# Varying a minibinder against LSm3

The target was U6 snRNA-associated Sm-like protein LSm3, a subunit of the RNA-binding LSm rings. Its binding site lay mostly on strands, where a hydrophobic patch was bordered by charged and polar residues.

Target sequence: MADETEQLSQVILPVKEPLDLIRLSLDEKVYVKMRNERELRGRLHAFDQHLNMVLGDAEETVTTVEIDEETYEEVYKTAKRTIPMLFVRGDGVILVSPPMRVG

Starting 90-residue minibinder: PEIFIDNDGYLADLTIDKDGKPTLKVDEGNNPSEDDIKRIKEAISIVKTADNIYTLTIKPKDDDDGKIRTVIFKVVVNGDSLILTILKAN

Predicted starting complex, target first:
Amino acid sequence: MADETEQLSQVILPVKEPLDLIRLSLDEKVYVKMRNERELRGRLHAFDQHLNMVLGDAEETVTTVEIDEETYEEVYKTAKRTIPMLFVRGDGVILVSPPMRVG
Amino acid sequence: PEIFIDNDGYLADLTIDKDGKPTLKVDEGNNPSEDDIKRIKEAISIVKTADNIYTLTIKPKDDDDGKIRTVIFKVVVNGDSLILTILKAN
Repeated sequence: MADETEQLSQVILPVKEPLDLIRLSLDEKVYVKMRNERELRGRLHAFDQHLNMVLGDAEETVTTVEIDEETYEEVYKTAKRTIPMLFVRGDGVILVSPPMRVG
Repeated sequence: PEIFIDNDGYLADLTIDKDGKPTLKVDEGNNPSEDDIKRIKEAISIVKTADNIYTLTIKPKDDDDGKIRTVIFKVVVNGDSLILTILKAN
């Protein structure tokens, strides 16, 4: 009975949702802005509606602010590491950007 | 082969041995306290539920009502290679 009345689940996608854009980025390199001054770049292997994601060959960049003991100025330090397979919780995701195009 | 699970800036290192047994260890790269390590281990659990199939449960730190997430994924360990697929997630 209800099996044939589910047209909305199949046919109607009139508005591009953020998840639709992410779905198009499957198996592509994506940029992910995380909370806590963290950025990720990696191939999107999987994701869900909560933005839980699996990234392959993920490059994590963490930016911290330290005070230079000699100059007393703020110094932004970045630490990078490559993580071969990284699962991220969607709660920490601020922004997912589709594959980058470099001019 | 390792899978790193991010939990609010801390990484949990999931290792799956040749028998398919999962082991979860909190990565110390972010200098977590012992209390943080314990809470992260309590928030993330993983159970092998079938051949090459694992169920990951992620409990929210600040919200215990209705925010428990379950991810079912397939992991195939092939030498130094690791292939991970999310089969279902809440």

Structures and changes in binding were all predicted by computation, not measured.

The binder's first strand paired with the target, with Phe4 and Asp6 making backbone hydrogen bonds along target Met85 and Phe87. Binder Ile3 and Ile5 rested against those same residues, while Leu84 and Ile86 on its seventh strand covered target Val54. Each candidate was built on and compared with the working design, the best so far. Below, residues belong to the binder unless assigned to the target.

## 1. Asp6 to Lys and Ile86 to Val

With Asp6 changed to Lys and Ile86 to Val, predicted binding appeared diminished. Asp6 had formed a salt bridge with target Arg38, and Ile86 had contacted target Ala46 and Val54. The candidate could not be placed reliably. Lysine may have repelled the arginine, or the shorter valine may have left a gap.

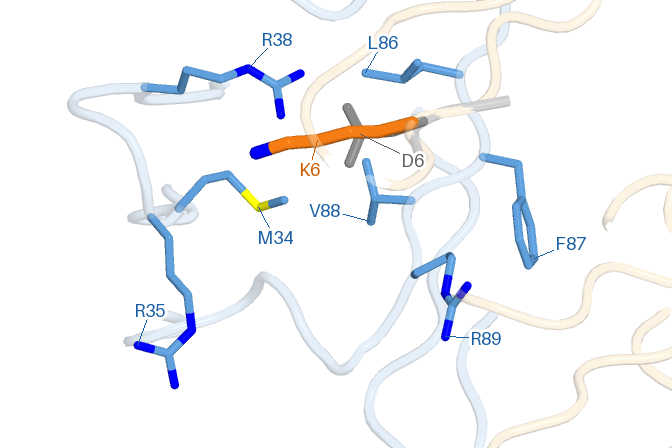
Asp6 to Lys, overlaid on the earlier pose near target Arg38, with the old side chain gray, the new one orange and target residues blue. Here and below, any dashes link polar atoms that lie close in one sampled model; the discussion ignores those that don't recur across predictions.

## 2. Phe4 to Ile and Gly29 to Asp

As a result of mutating Phe4 to Ile and Gly29 to Asp, computed affinity fell. The Phe4 ring had lain against target Ile83 and Pro84, whereas loop residue Gly29 had no lasting contact. No dependable pose emerged. Losing the ring was a plausible cause, though replacing glycine can also strain a loop.

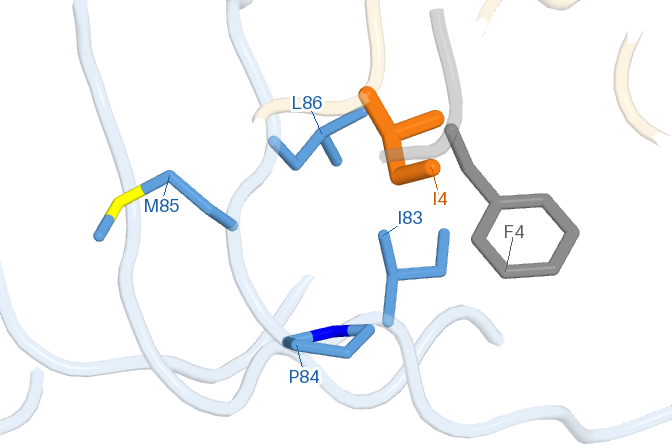
Phe4 to Ile beside target Ile83 and Pro84.

## 3. Phe4 to Ile and Ile5 to Leu

When introduced together, Phe4 to Ile and Ile5 to Leu impaired predicted binding. Ile5 had leaned on target Phe87, and the new arrangement was uncertain. Both mutations preserved hydrophobicity, suggesting that shape mattered on this strand, although neither was tested alone.

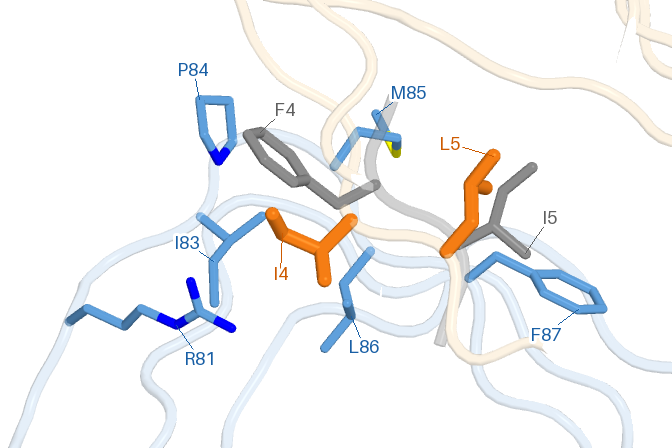
Phe4 to Ile and Ile5 to Leu near target Ile83, Pro84 and Phe87.

## 4. Ile3 to Asn and Asn7 to His

The candidate carrying Ile3 to Asn and Asn7 to His was expected to bind less tightly than the working design. Ile3 had covered target Met85, and Asn7, farther along the strand, had hydrogen-bonded to target Arg89. The new contacts were unresolved, but polar asparagine was probably a poor partner for methionine.

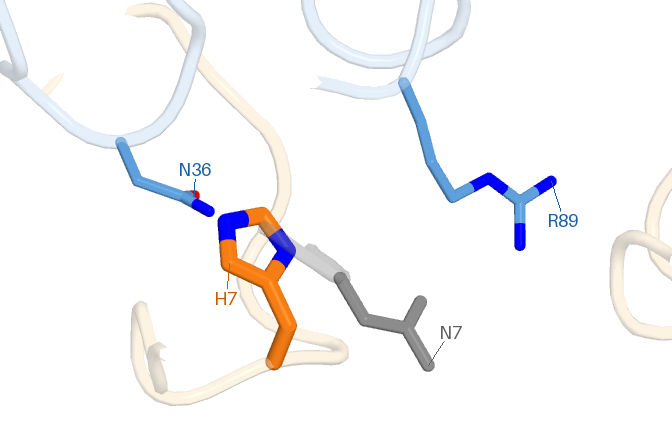
Asn7 to His, overlaid on the earlier pose near target Asn36 and Arg89.

## 5. Pro60 to Tyr

The binder was altered from Pro60 to Tyr, and its modelled grip was thereby tightened. On the fifth strand, proline had only grazed target Arg89. Tyrosine hydrogen-bonded to target Asn52 and nestled against target Asn52, Arg89 and Asp91. Its long, hydroxyl-tipped ring apparently suited this polar rim.

The binder also shifted, giving Asp63 a backbone hydrogen bond to target Asp91 but bringing acidic Asp62 and Asp63 near that like charge. Asp6, Leu56 and Ile58 lost some packing. This candidate became the working design.

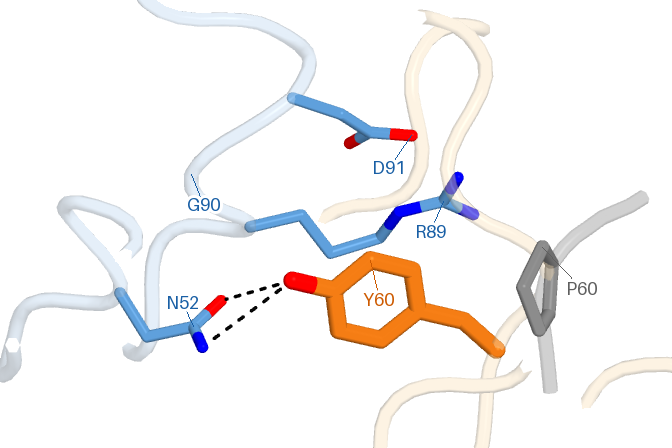
Pro60 to Tyr among target Asn52, Arg89 and Asp91.

## 6. Asn7 to Lys

In the presence of Asn7 to Lys, computed binding appeared weaker. Asn7 by now only brushed target Arg89, Asp91 and Gly92. Lysine may have been repelled by the arginine, but no trustworthy structure was available to show it.

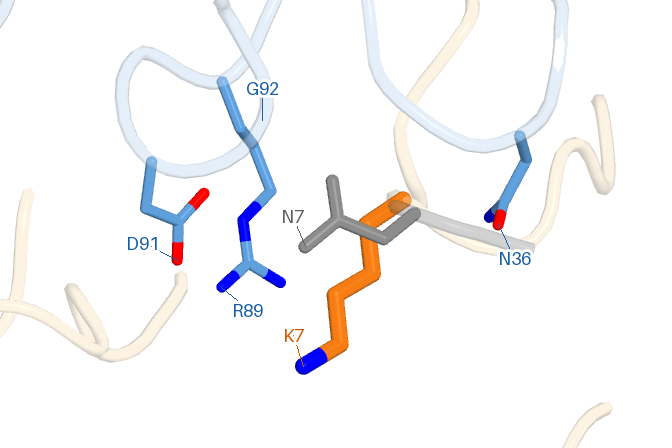
Asn7 to Lys near target Arg89, Asp91 and Gly92.

## 7. Tyr60 to Val and Asp63 to Met

As a result of Tyr60 to Val and Asp63 to Met, much predicted affinity was lost. Tyr60 had hydrogen-bonded to target Asn52, and loop residue Asp63 to target Asp91. The candidate found no clear placement. Valine lacked tyrosine's reach and hydroxyl, a likely cost, though methionine may have contributed.

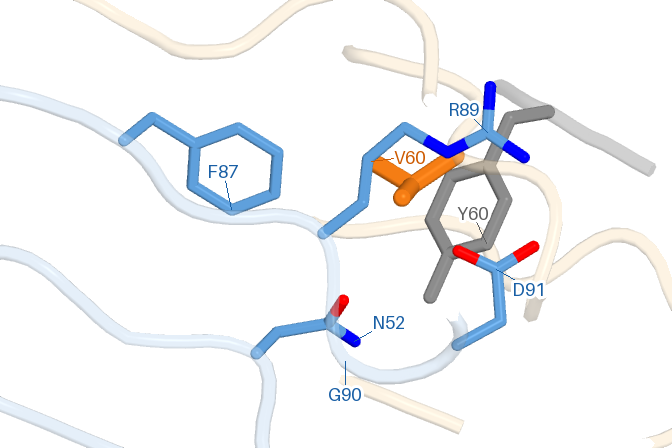
Tyr60 to Val, overlaid on the earlier pose near target Asn52 and Arg89.

## 8. Glu2 to Lys and Asn7 to Ile

When introduced into this binder, Glu2 to Lys and Asn7 to Ile greatly improved predicted binding. Their own contacts explained little: position 2 still skimmed target Met85, and Ile7 scarcely reached target Arg89. Elsewhere, Asp8 gained a salt bridge with that arginine and Ala89 a backbone hydrogen bond to target Gln49, while Val71 left target Phe87.

Isoleucine favors strands and may have steadied this one, but its effect was not isolated. Both mutations entered the working design.

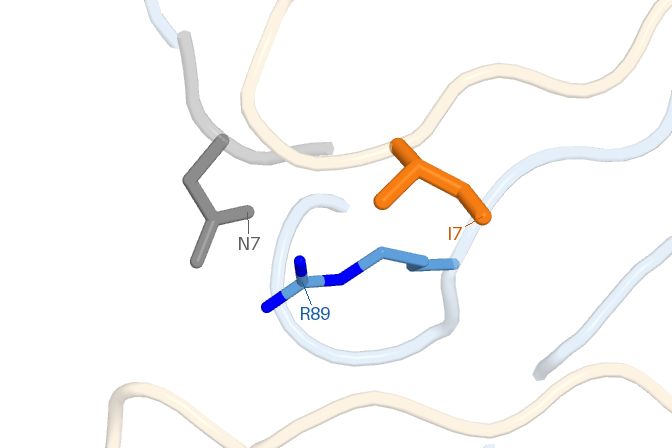
Asn7 to Ile near target Arg89, with the old binder overlaid on the new pose.

## 9. Val71 to Arg

Taken alone, Val71 to Arg was expected to make binding far weaker. Val71, on the sixth strand, had sat against target Asn52. The candidate lacked a convincing pose, perhaps because a long, charged side chain could not fit where valine had.

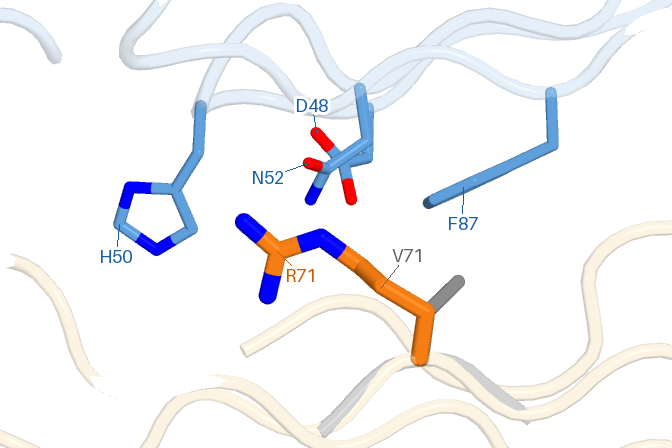
Val71 to Arg, overlaid on the earlier pose near target Asn52 and Phe87.

## 10. Ile86 to Tyr

Ile86 was changed to Tyr, and the modelled grip loosened sharply. Isoleucine had spanned target Ala46, Phe47 and Asp48, whereas tyrosine kept only the last. Asp6 also came near the like charge of target Glu60. The ring seemed to fit this patch less well than a branched aliphatic chain.

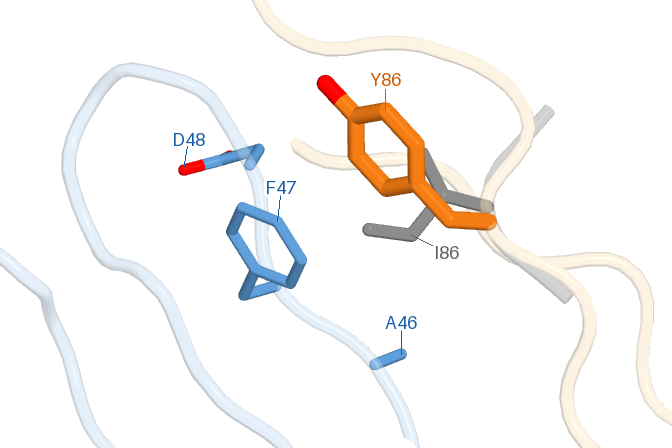
Ile86 to Tyr beside target Ala46, Phe47 and Asp48.

## 11. Lys2 to Tyr and Ile86 to Tyr

In the presence of Lys2 to Tyr and Ile86 to Tyr, predicted binding appeared greatly diminished. Position 2 stayed marginal. This time Tyr86 contacted target Ala46 and hydrogen-bonded to target Asp48, but again missed target Phe47. Asp63 also lost a salt bridge with target Arg89. The added hydrogen bond apparently did not compensate.

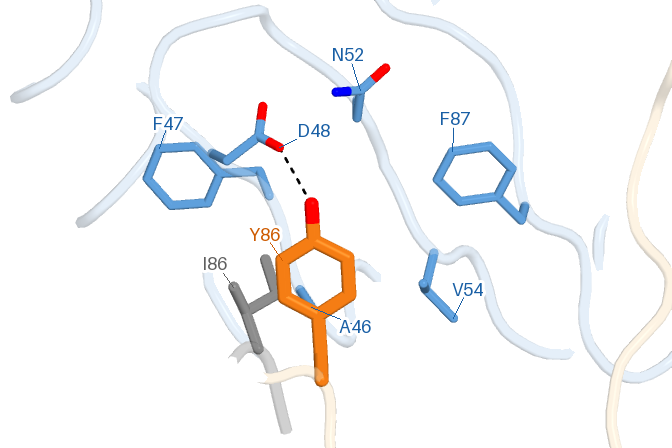
Ile86 to Tyr among target Ala46, Phe47, Asp48 and Val54.

## 12. Arg69 to Gln and Ala89 to Leu

As a result of Arg69 to Gln and Ala89 to Leu, computed affinity fell steeply. Arg69, on the sixth strand, had hydrogen-bonded to target His50, and Ala89, on the seventh, had tucked against target Asp48. With the new pose uncertain, either glutamine's shorter reach or leucine's bulk could have been responsible.

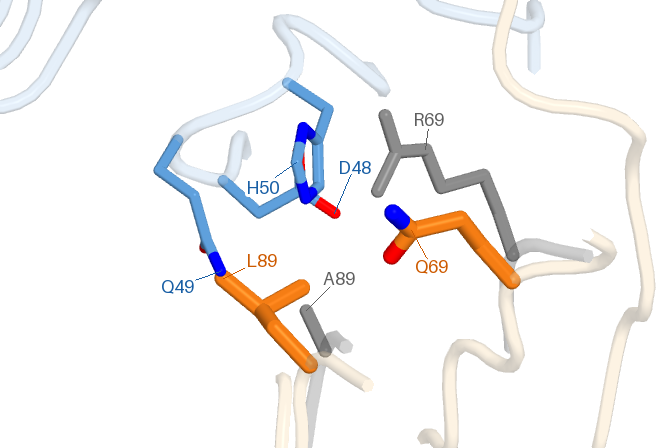
Arg69 to Gln and Ala89 to Leu, overlaid on the earlier pose near target Asp48, Gln49 and His50.

## 13. Tyr60 to Ser and Asp62 to Lys

When introduced together, Tyr60 to Ser and Asp62 to Lys severely impaired predicted binding. Asp62 had lain near target Asp91, so reversing its charge might have eased repulsion. Serine, however, was probably too short to replace tyrosine against target Asn52 and Arg89. No reliable complex emerged.

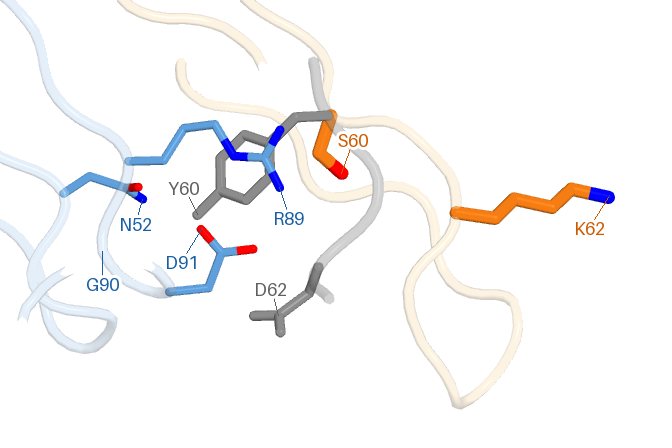
Tyr60 to Ser and Asp62 to Lys, overlaid on the earlier pose near target Asn52, Arg89 and Asp91.

## 14. Leu11 to Phe and Tyr60 to Glu

The candidate carrying Leu11 to Phe and Tyr60 to Glu was expected to bind far less tightly. Leu11, on the second strand, had contacted target Arg81. Glutamate could in principle have paired with target Arg89, but the binder's placement was unresolved. Every replacement of Tyr60 had now fared badly, suggesting that its ring mattered, although each came with another mutation.

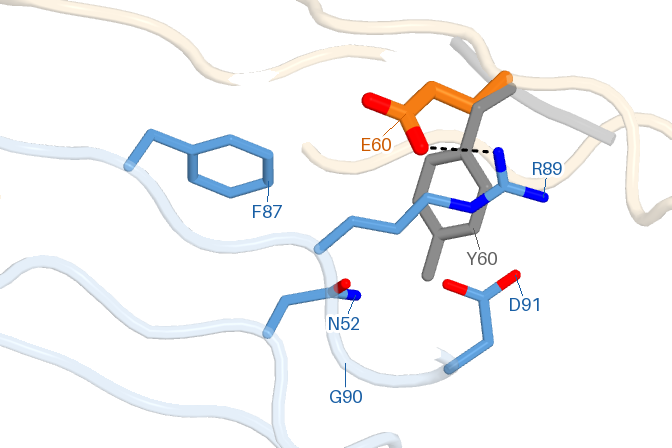
Tyr60 to Glu near target Asn52, Arg89 and Asp91.

## 15. Lys2 to Glu and Asp64 to Tyr

The binder was altered by Lys2 to Glu and Asp64 to Tyr, and its modelled grip tightened. Position 2 still only brushed target Met85. Loop residue Asp64 had grazed target Asp91, whereas tyrosine made no persistent contact, and Arg69 lost its hydrogen bond to target His50.

These contacts did not explain the gain, though removing a negative charge near target Asp91 may have helped. Both mutations were carried forward, restoring the original Glu2.

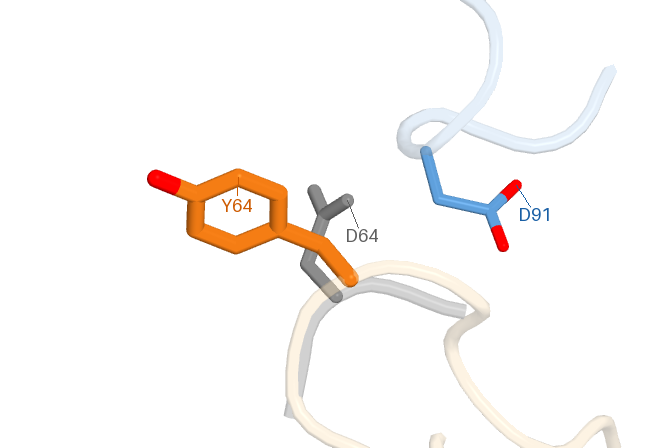
Asp64 to Tyr with target Asp91.

## 16. Leu11 to Ala and Val71 to Ala

In the presence of Leu11 to Ala and Val71 to Ala, computed binding appeared much weaker. Position 11 lost its faint contact with target Arg81 and Leu86, and position 71 traded target Asn52 for target Phe87. The binder shifted, separating Ile86 from target Phe47 and breaking Ala89's hydrogen bond to target Gln49. The larger side chains may have braced the interface.

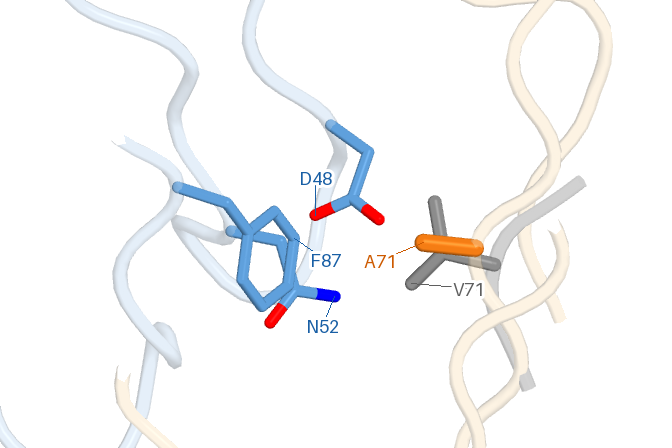
Val71 to Ala near target Asp48, Asn52 and Phe87.

## 17. Asp6 to Leu and Ile86 to Val

As a result of Asp6 to Leu and Ile86 to Val, much predicted affinity was lost. Leucine could not supply aspartate's salt bridge to target Arg38, and valine offered less surface to the patch around target Ala46. No credible pose was found, and either mutation could have mattered.

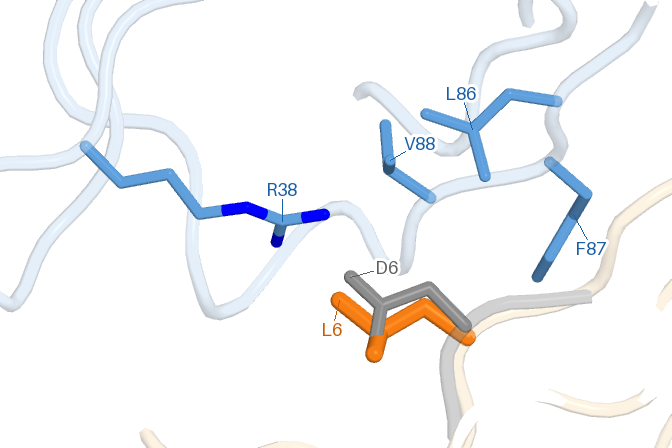
Asp6 to Leu, overlaid on the earlier pose near target Arg38 and Val88.

## 18. Asp6 to Phe and Ala89 to Ile

When introduced into this binder, Asp6 to Phe and Ala89 to Ile greatly impaired modelled binding. The geometry was again uncertain. Phenylalanine removed the charge facing target Arg38, while isoleucine may have crowded target Asp48. All replacements of Asp6 accompanied losses, though none was tested alone.

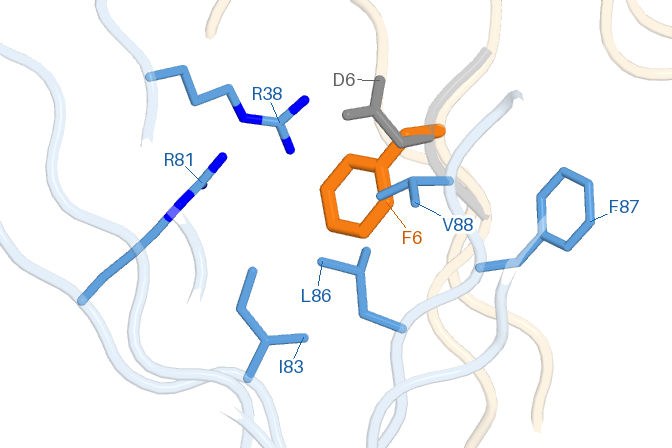
Asp6 to Phe, overlaid on the earlier pose near target Arg38, Leu86 and Val88.

## 19. Phe4 to Trp and Ala89 to Leu

The candidate carrying Phe4 to Trp and Ala89 to Leu was expected to bind far less tightly than the working design. Trp4 kept the strand pairing and contact with target Ile83 but lost target Pro84. Leu89 still met target Asp48 but lacked the backbone hydrogen bond to target Gln49. Despite added packing by Tyr60 and Val71, extra bulk seemed poorly tolerated at one or both mutated positions.

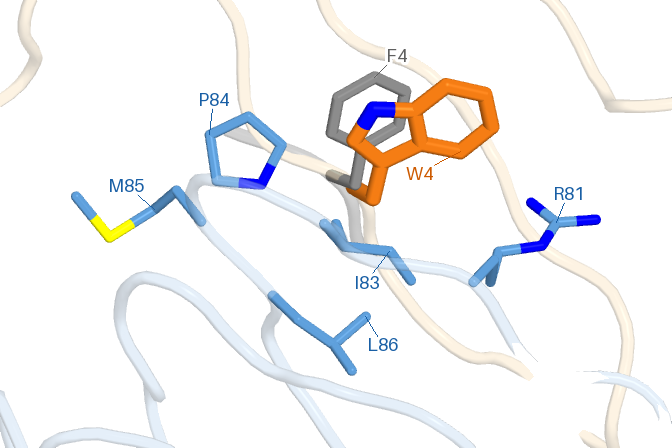
Phe4 to Trp beside target Ile83, Pro84 and Met85.

## What the predictions favored

The best design was candidate 15, predicted to bind far better than the start. It differed by Asn7 to Ile, Pro60 to Tyr and Asp64 to Tyr, and its interface was modelled with confidence.

Final sequence: PEIFIDIDGYLADLTIDKDGKPTLKVDEGNNPSEDDIKRIKEAISIVKTADNIYTLTIKYKDDYDGKIRTVIFKVVVNGDSLILTILKAN

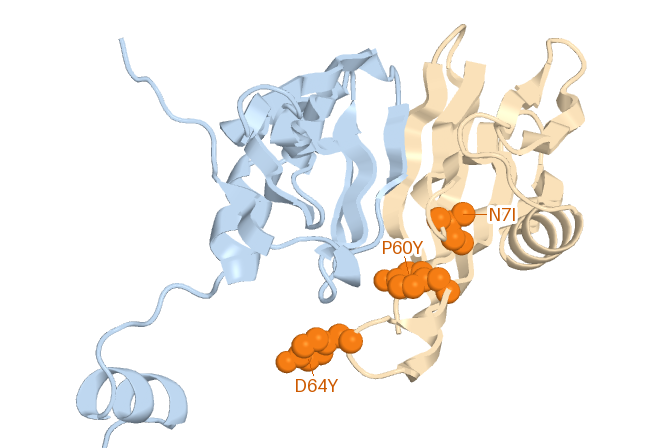
The final complex, with the target pale blue, the binder pale orange and side chains differing from the start as orange spheres.

The predictions favored a paired strand with closely fitting hydrophobic side chains: Ile3 on target Met85, Phe4 on target Ile83 and Pro84, and Ile5 on target Phe87, which Ile58 and Phe73 also covered. Acidic residues met the surrounding arginines, with Asp6 facing target Arg38, Asp8 target Arg89, and Asp63 target Arg35 and Arg89.

Single mutations gave the clearest support for tyrosine at position 60, reaching target Asn52, and for branched aliphatic residues over arginine at 71 and tyrosine at 86. They also argued against lysine at 7. Paired mutations suggested, less firmly, keeping isoleucine at 7 and a small residue at 89, and avoiding replacement of Phe4, loss of the charge at 6, or trimming Leu11 and Val71 together.